Biochemist: The target is an immunity protein 40 domain-containing protein from Pseudomonas, possibly just one domain of it: MVIFWSEEIDAILDAGDSLESSGVRNWALTPVQAIDAIVRLSDAGVAILGGDVYVLGLGHVEQDYNSWFCNKDNFESEADFVVRSALEAREYVECYGVSNDGVFFALVPRA

The starting binder is a nanobody: QVQLQESGGGLVQAGGSLRLSCAASGNLSSLAAVGWYRQAPGKEREFVAAIFRDGDTYYADSVKGRFTISRDNAKNTVYLQMNSLKPEDTAVYYCASKLRGYWGQGTQVTVSS

In silico complex, binder last:
């Protein structure tokens, strides 16, 4: 069994399409899959450090080099960071998801 | 495109309640989420609460159970109901769409002991 992040995190993220054929140890999630994964990661106490945007091109997903980052603030508790990072990830995904059928997200959990 | 304006701040005794309003000049539903953030003197701005377009809410631990965020799409307004206020809640409160970079000017909340 090949672990990218952890057994628990991988079980959440593997709802998406594997990016291994592109040399990336992660999954490309549709907007709906990404929002579900964000909720499940937050419920598991896992913060989300950011993510990368992929687009469908010629029958496969390609990185389009849009991304976001979410760093923990100096005096922020871990629990507050989990909540805030989930909120920011979800806001980013929803901004893209309104008008784009071919957009996918690879989430970067704090493993 | 969307301007946000806070109101409802003021001076209140510890244990009291206050309701903040965040009026949007544009279509509130064009924003995926609107949140409240606060900044006390000499401290970093911190997340308080956020509400998504679908009504889902997020809260910082320090306010959970005491504060309630809500939205009224007909009035194009987001509210923060603050109950059981403590002196440590004293801050300038901002409403914002952080991703879009839209921030209000802030409203002062002062909780006296």

How does it sit?

Structural biologist: Every structure and outcome here is computed, with binding judged by a predicted interface score and never measured. Numbering is sequential along each chain, with no antibody scheme.

The nanobody lies along a target helix. Its framework F47 and CDR2 residues A50, F52 and Y58 surround the target's L87, while its D54 and D56 form salt bridges with the target's R90. From CDR1, A33 touches the target's E91. In CDR3, K98 pairs with the target's E88, and L99 rests against the target's E91, Y92 and C95. This is our first template, the running best against which a candidate is compared.

Biochemist: What happens with binder edits A to S at position 32, D to N at 54 and Y to H at 58?

Structural biologist: That candidate is far inferior by the score, with no reliable pose. In the template, A32 only grazes the target, D54 pairs with the target's R90, and Y58 covers the target's V83, A86 and L87. Losing a charge and shrinking a ring could both hurt, but their effects can't be separated.

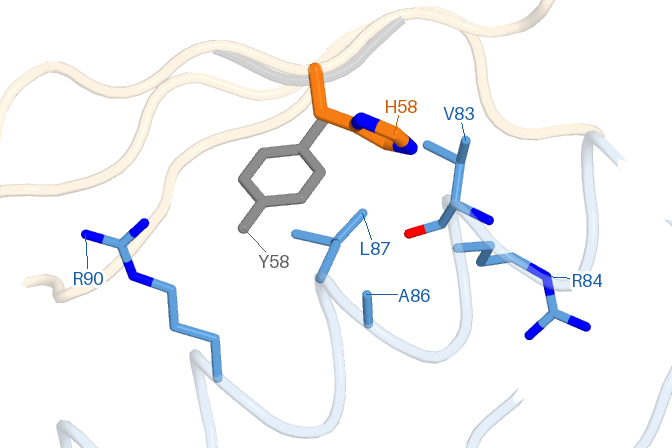
Y to H at 58, overlaid on the template's pose near target V83, L87 and R90, with the old side chain gray, the new orange and the target blue. Throughout, dashed lines are the polar contacts of just the one model drawn; only those that persist from model to model count as bonds in the text.

Biochemist: And L to V at position 99?

Structural biologist: It is predicted to be beneficial. Valine keeps leucine's contacts with the target's E91, Y92 and C95, and the binder's S97 gains a hydrogen bond to that E91. Perhaps the shorter side chain lets CDR3 settle more snugly. This becomes the template.

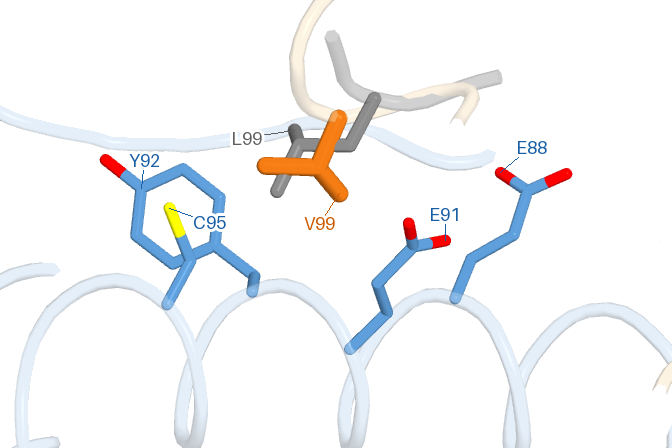
L to V at 99, beside target E88, E91, Y92 and C95.

Biochemist: Next are A to P at position 32, Y to F at 59 and R to L at 100.

Structural biologist: Expect a stronger binder. A32 meets the target's E94 in the template, whereas proline also reaches E91 and C95 and may stiffen CDR1. Binder position 59 still just brushes the target's V83. L100 keeps arginine's contact with the target's C95, though V99 loses its own. The credit can't be divided, and all three edits carry forward.

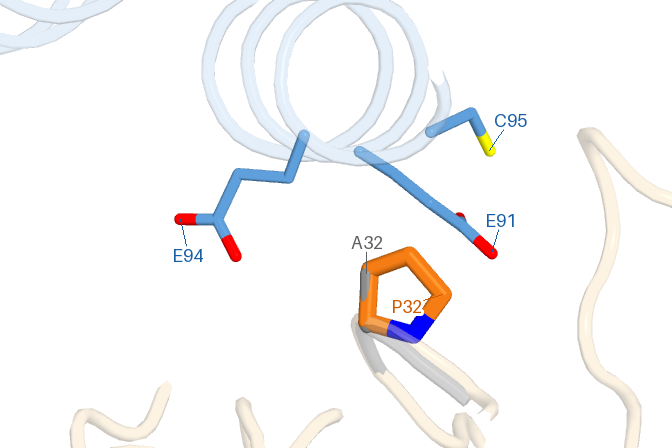
A to P at 32, beside target E91, E94 and C95.

Biochemist: What about P to T at position 32, F to A at 52 and Y to R at 58?

Structural biologist: The set is predicted to be strongly deleterious, and no dependable pose emerges. Besides the proline, it removes the binder's F52, which spans the target's L87, R90, E91 and E94, and Y58, which now hydrogen-bonds to R90. Placing arginine near that target arginine may add repulsion to the lost packing.

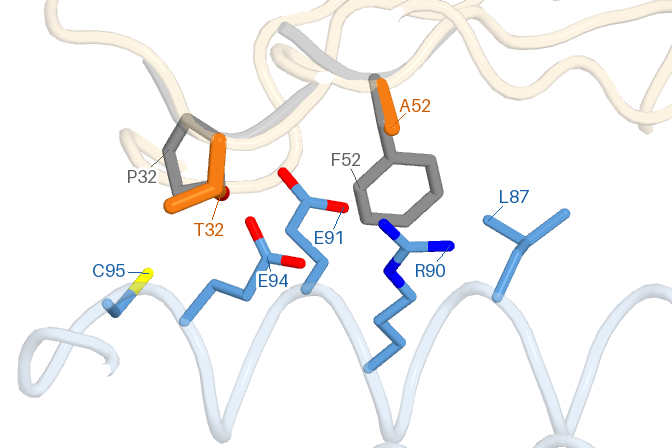
P to T at 32 and F to A at 52, overlaid on the template's pose near target L87, R90, E91, E94 and C95.

Biochemist: Take Y to E at position 58, S to G at 97 and V to Y at 99.

Structural biologist: By the score, that is much inferior, and its placement is uncertain. Glutamate seems ill suited to the target's hydrophobic V83 and L87, and glycine lacks the hydroxyl that bonds to the target's E91. Tyrosine might also crowd the space valine fills beside the target's Y92.

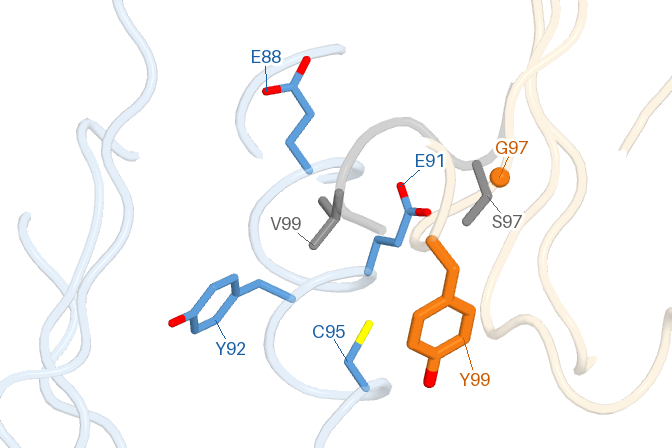
V to Y at 99 and S to G at 97, overlaid on the template's pose near target E88, E91, Y92 and C95.

Biochemist: How does K to W at position 98 fare alone?

Structural biologist: It is expected to be a far weaker binder, with no convincing pose. The binder's lysine lies against the target's E88 and forms a salt bridge with it. Tryptophan is bulky and uncharged, so I infer that this pairing matters despite the target's positive R84 nearby.

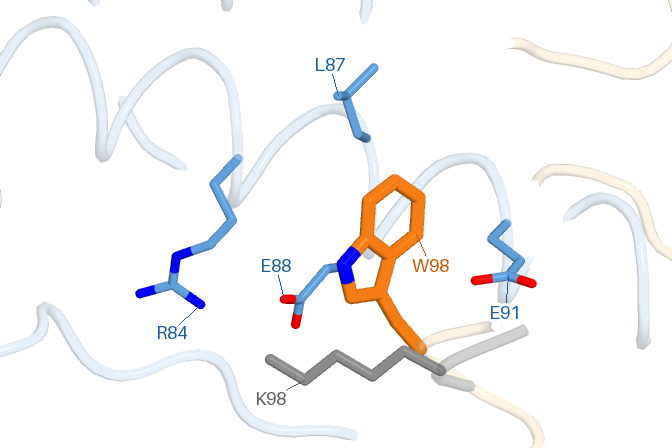
K to W at 98, beside target R84, L87, E88 and E91.

Biochemist: And S to Y at position 29?

Structural biologist: The prediction is neutral. Neither side chain at this CDR1 position touches the target consistently, which probably explains the tolerance. Elsewhere, the binder's D61 stops packing against the target's D80, at no evident cost. The template keeps serine.

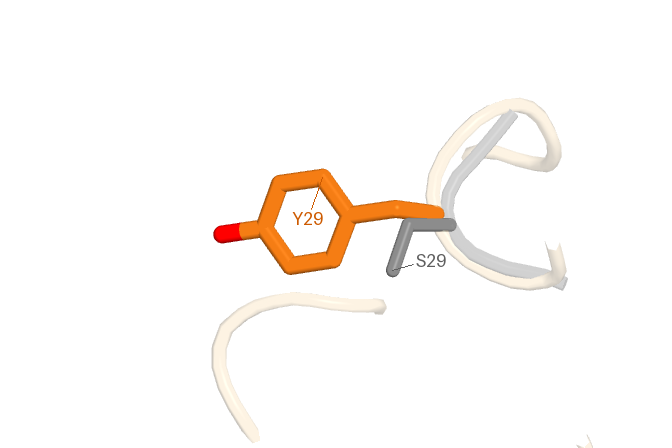
S to Y at 29, with no target residue close enough to draw.

Biochemist: What does L to Y at position 100 do?

Structural biologist: The score is essentially unchanged. Tyrosine meets the target's C95, as leucine does. The binder's S97 loses its hydrogen bond to the target's E91, while K98 and V99 gain backbone hydrogen bonds to it and V99 regains contact with C95. These shifts may cancel out, and leucine stays.

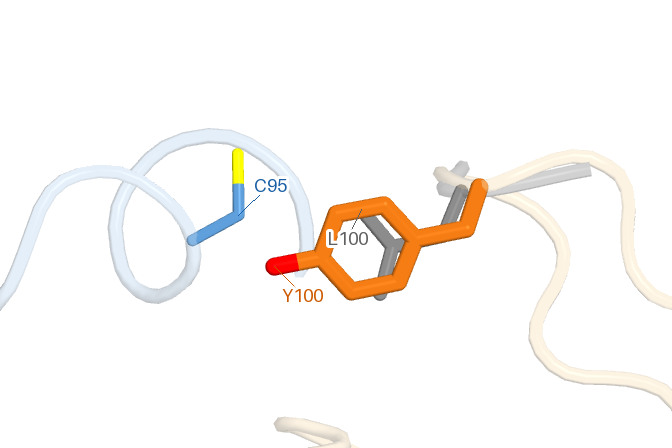
L to Y at 100, beside target C95.

Biochemist: Consider P to T at position 32, F to Y at 52 and Y to E at 58.

Structural biologist: This candidate is greatly inferior by the score and can't be placed with confidence. It gives up proline's fit against the target's E91, E94 and C95, and puts a hydroxyl and a charge near the target's L87. That nonpolar side chain probably prefers nonpolar neighbors, though no edit is isolated.

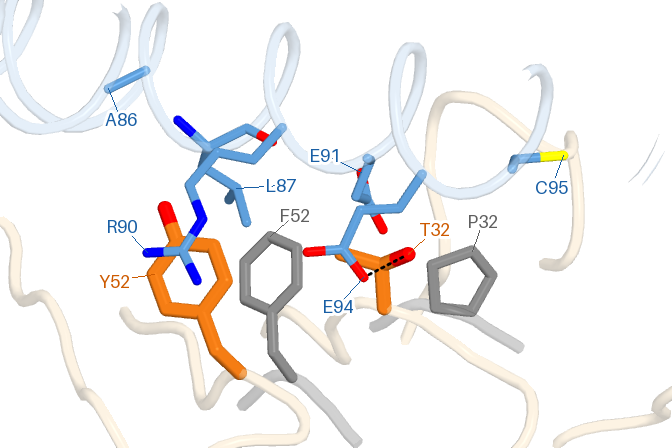
P to T at 32 and F to Y at 52, overlaid on the template's pose near target L87, R90, E91, E94 and C95.

Biochemist: What of F to Y at position 59, V to A at 99 and L to R at 100?

Structural biologist: A weaker binder is expected. Positions 59 and 100 revert to their starting residues with the same contacts. Alanine at 99 still touches the target's E91 but loses Y92, and new backbone hydrogen bonds from binder residues 98 and 99 to E91 don't rescue the set. Alanine may be too small, although the reversions could contribute.

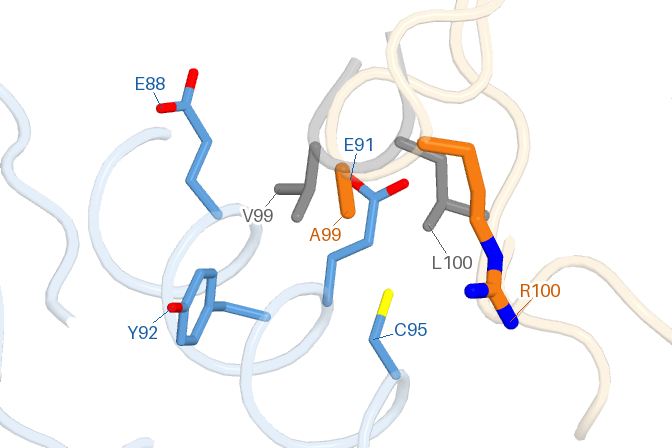
V to A at 99 and L to R at 100, beside target E88, E91, Y92 and C95.

Biochemist: Now D to Q at position 54, D to Q at 56 and F to G at 59.

Structural biologist: Together they are predicted to be highly deleterious, leaving no trustworthy pose. Both binder aspartates form salt bridges with the target's R90, which neutral glutamine cannot do. That is a plausible cause, but glycine at 59 could also loosen the strand beside the binder's Y58.

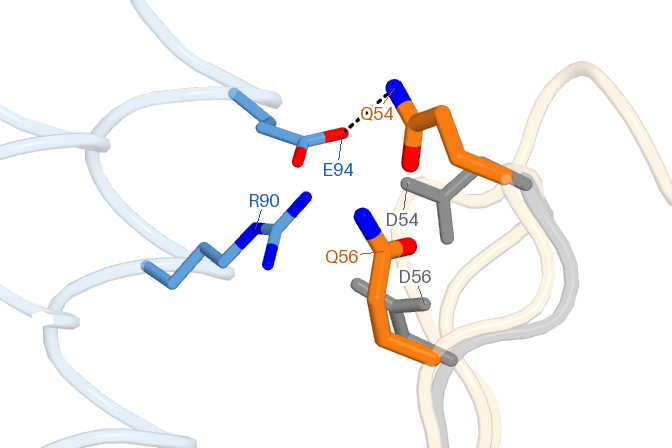
D to Q at 54 and 56, beside target R90 and E94.

Biochemist: And just P to Y at position 32?

Structural biologist: That is markedly inferior by the score. Tyrosine keeps contact with the target's E94 and C95 and reaches the target's V98, but loses E91. Proline's compact, rigid ring seems to suit the end of this helix better than a large aromatic group.

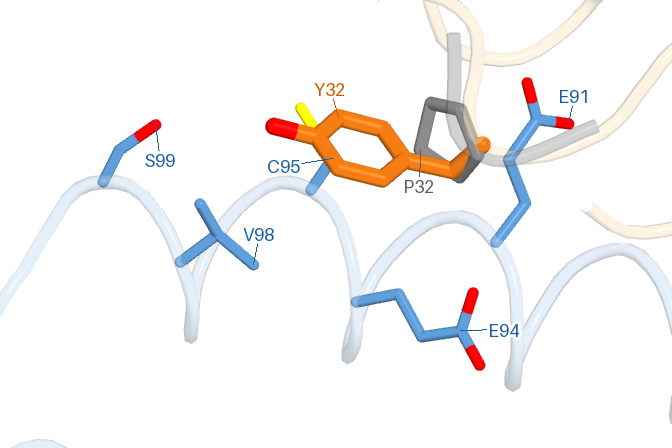
P to Y at 32, beside target E91, E94, C95 and V98.

Biochemist: How about F to Y at position 52, D to G at 56 and Y to W at 58?

Structural biologist: Binding is expected to be much weaker, and the pose is unresolved. Glycine removes the binder's D56 salt bridge to the target's R90, while both rings beside the target's L87 grow. Lost charge, crowding or both could be responsible.

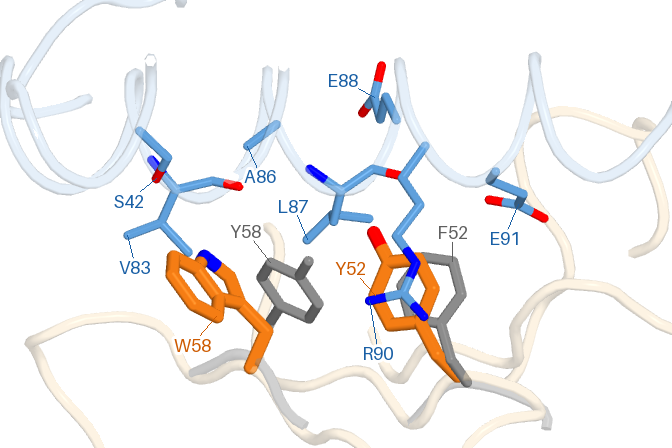
F to Y at 52 and Y to W at 58, overlaid on the template's pose near target V83, L87, R90 and E91.

Biochemist: Then F to G at position 52, Y to F at 58 and F to R at 59?

Structural biologist: The score puts it far below the template, without a credible pose. Glycine leaves no side chain to cover the target's L87, and phenylalanine at 58 lacks the hydroxyl for bonding to the target's R90. Position 59 hardly meets the target, so contacts say little about the arginine.

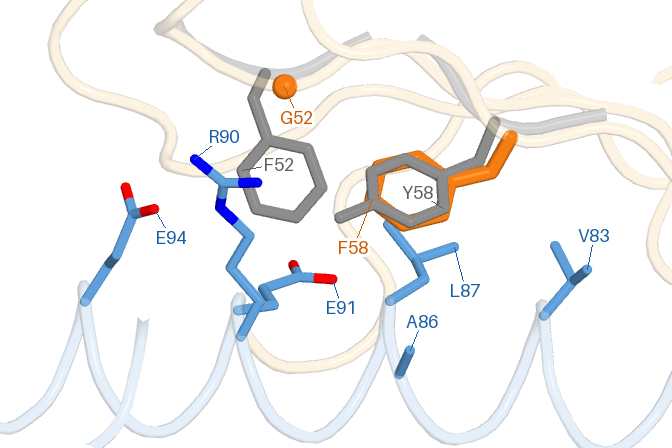
Y to F at 58 and F to G at 52, overlaid on the template's pose near target V83, L87, R90 and E94.

Biochemist: What about A to G at position 50, F to L at 52 and R to K at 53?

Structural biologist: This one is superior by the score. Leucine holds on to the target's L87 and R90 but releases E91 and E94. Binder residue 50 now only skims the target's L87, and 53 loses its faint touch on E94. Meanwhile, the binder's F47 gains the target's V83 and Y58 packs against A86 and R90, though the binder's D61 loses packing with D80. Smaller side chains may let these rings seat better. All three edits enter the template, with shared credit.

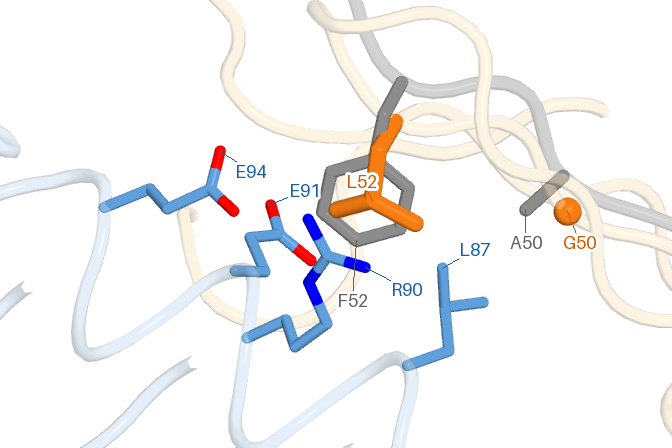
F to L at 52 and A to G at 50, beside target L87, R90, E91 and E94.

Biochemist: Next come P to N at position 32, D to Q at 56 and L to K at 100.

Structural biologist: The predicted effect is severely deleterious. Asparagine hydrogen-bonds to the target's E94 and R90 backbone but loses C95. Glutamine gives up the salt bridge to the target's R90, and lysine scarcely reaches C95. The binder's A33 picks up the target's L87, but F47 and Y58 lose their recent gains. The new hydrogen bonds apparently cannot repay those losses.

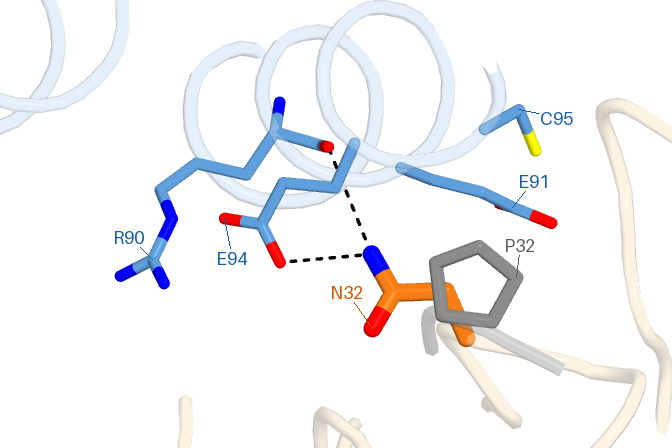
P to N at 32, beside target R90, E91, E94 and C95.

Biochemist: And F to E at position 59 by itself?

Structural biologist: It is inferior by the score. Either side chain only brushes the target's V83, and the binder's Y58 even gains a hydrogen bond to the target's R90. The contacts don't explain this result.

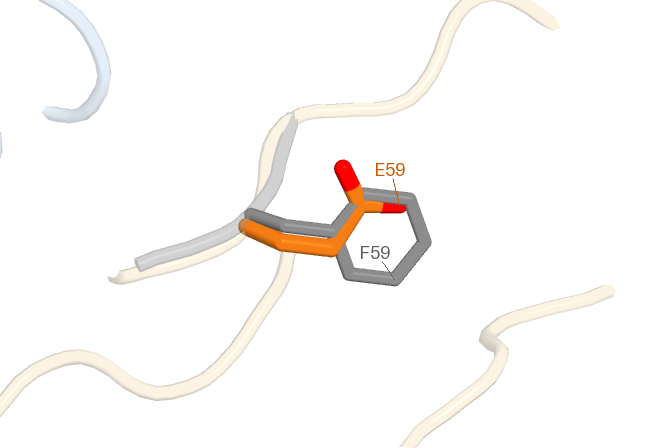
F to E at 59, with no target residue near enough to show.

Biochemist: Take D to N at position 54, S to Y at 97 and L to F at 100.

Structural biologist: We expect a much weaker binder. Asparagine removes a negative charge near the target's E94 but sacrifices the salt bridge to R90. Tyrosine trades serine's hydrogen bond to the target's E91 for packing, and the binder's P32 loses that residue. Phenylalanine adds contact with the target's Y92, and the binder's Y58 hydrogen-bonds to R90, but these gains seem not to compensate.

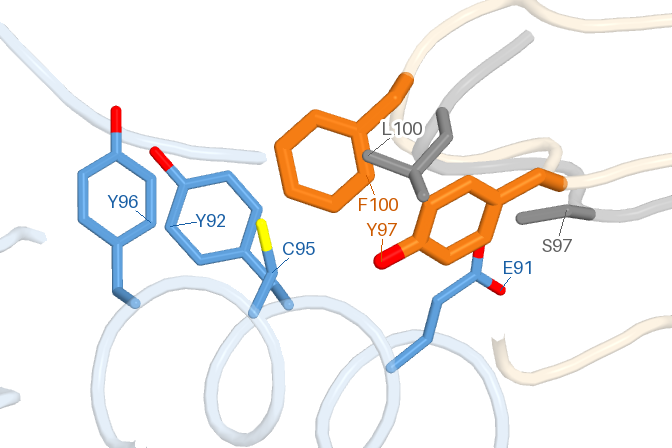
L to F at 100 and S to Y at 97, beside target E91, Y92, C95 and Y96.

Biochemist: What happens with A to M at position 33, Y to L at 58 and L to I at 100?

Structural biologist: The combination is predicted to be very deleterious, with no secure pose. Methionine may not fit where alanine meets the target's E91, and leucine may not match tyrosine's spread across the target's V83, A86, L87 and R90. Isoleucine looks a milder change beside the target's C95, but its effect isn't isolated.

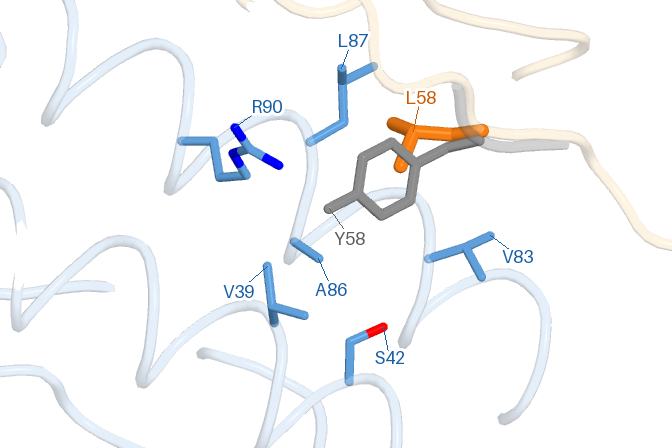
Y to L at 58, overlaid on the template's pose near target V83, A86, L87 and R90.

Biochemist: Which design is best overall?

Structural biologist: The template carrying P32, G50, L52, K53, F59, V99 and L100. It is far superior to the start by the score, and its interface is confidently predicted. Its sequence is: QVQLQESGGGLVQAGGSLRLSCAASGNLSSLPAVGWYRQAPGKEREFVAGILKDGDTYFADSVKGRFTISRDNAKNTVYLQMNSLKPEDTAVYYCASKVLGYWGQGTQVTVSS

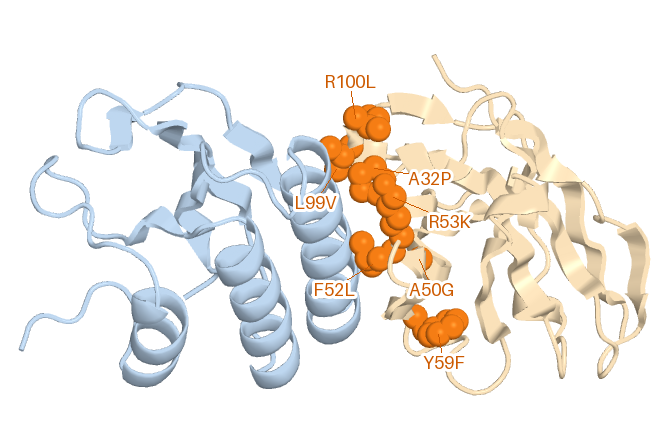
The whole final complex, with the target pale blue, the binder pale orange and side chains that differ from the start as orange spheres.

Biochemist: So what does this target want from a binder?

Structural biologist: The predictions favor hydrophobic cover for the target's V83, A86 and L87, with charged partners alongside. On the binder, that means F47 and Y58, with leucine at 52 accompanied by glycine at 50. They also favor aspartates at 54 and 56 for the target's R90, and lysine at 98 for its E88.

Around the target's E91, Y92 and C95, they favor compact binder residues: proline at 32, alanine at 33, a hydrogen-bonding serine at 97 and valine at 99. Position 100 accepts leucine or tyrosine, and 29 tolerates tyrosine.

Single edits argue against tryptophan at 98, tyrosine at 32 and glutamate at 59. Replacing Y58, neutralizing either aspartate or cutting 52 down to alanine or glycine also looks unfavorable in the predictions, though that evidence comes only from combined edits.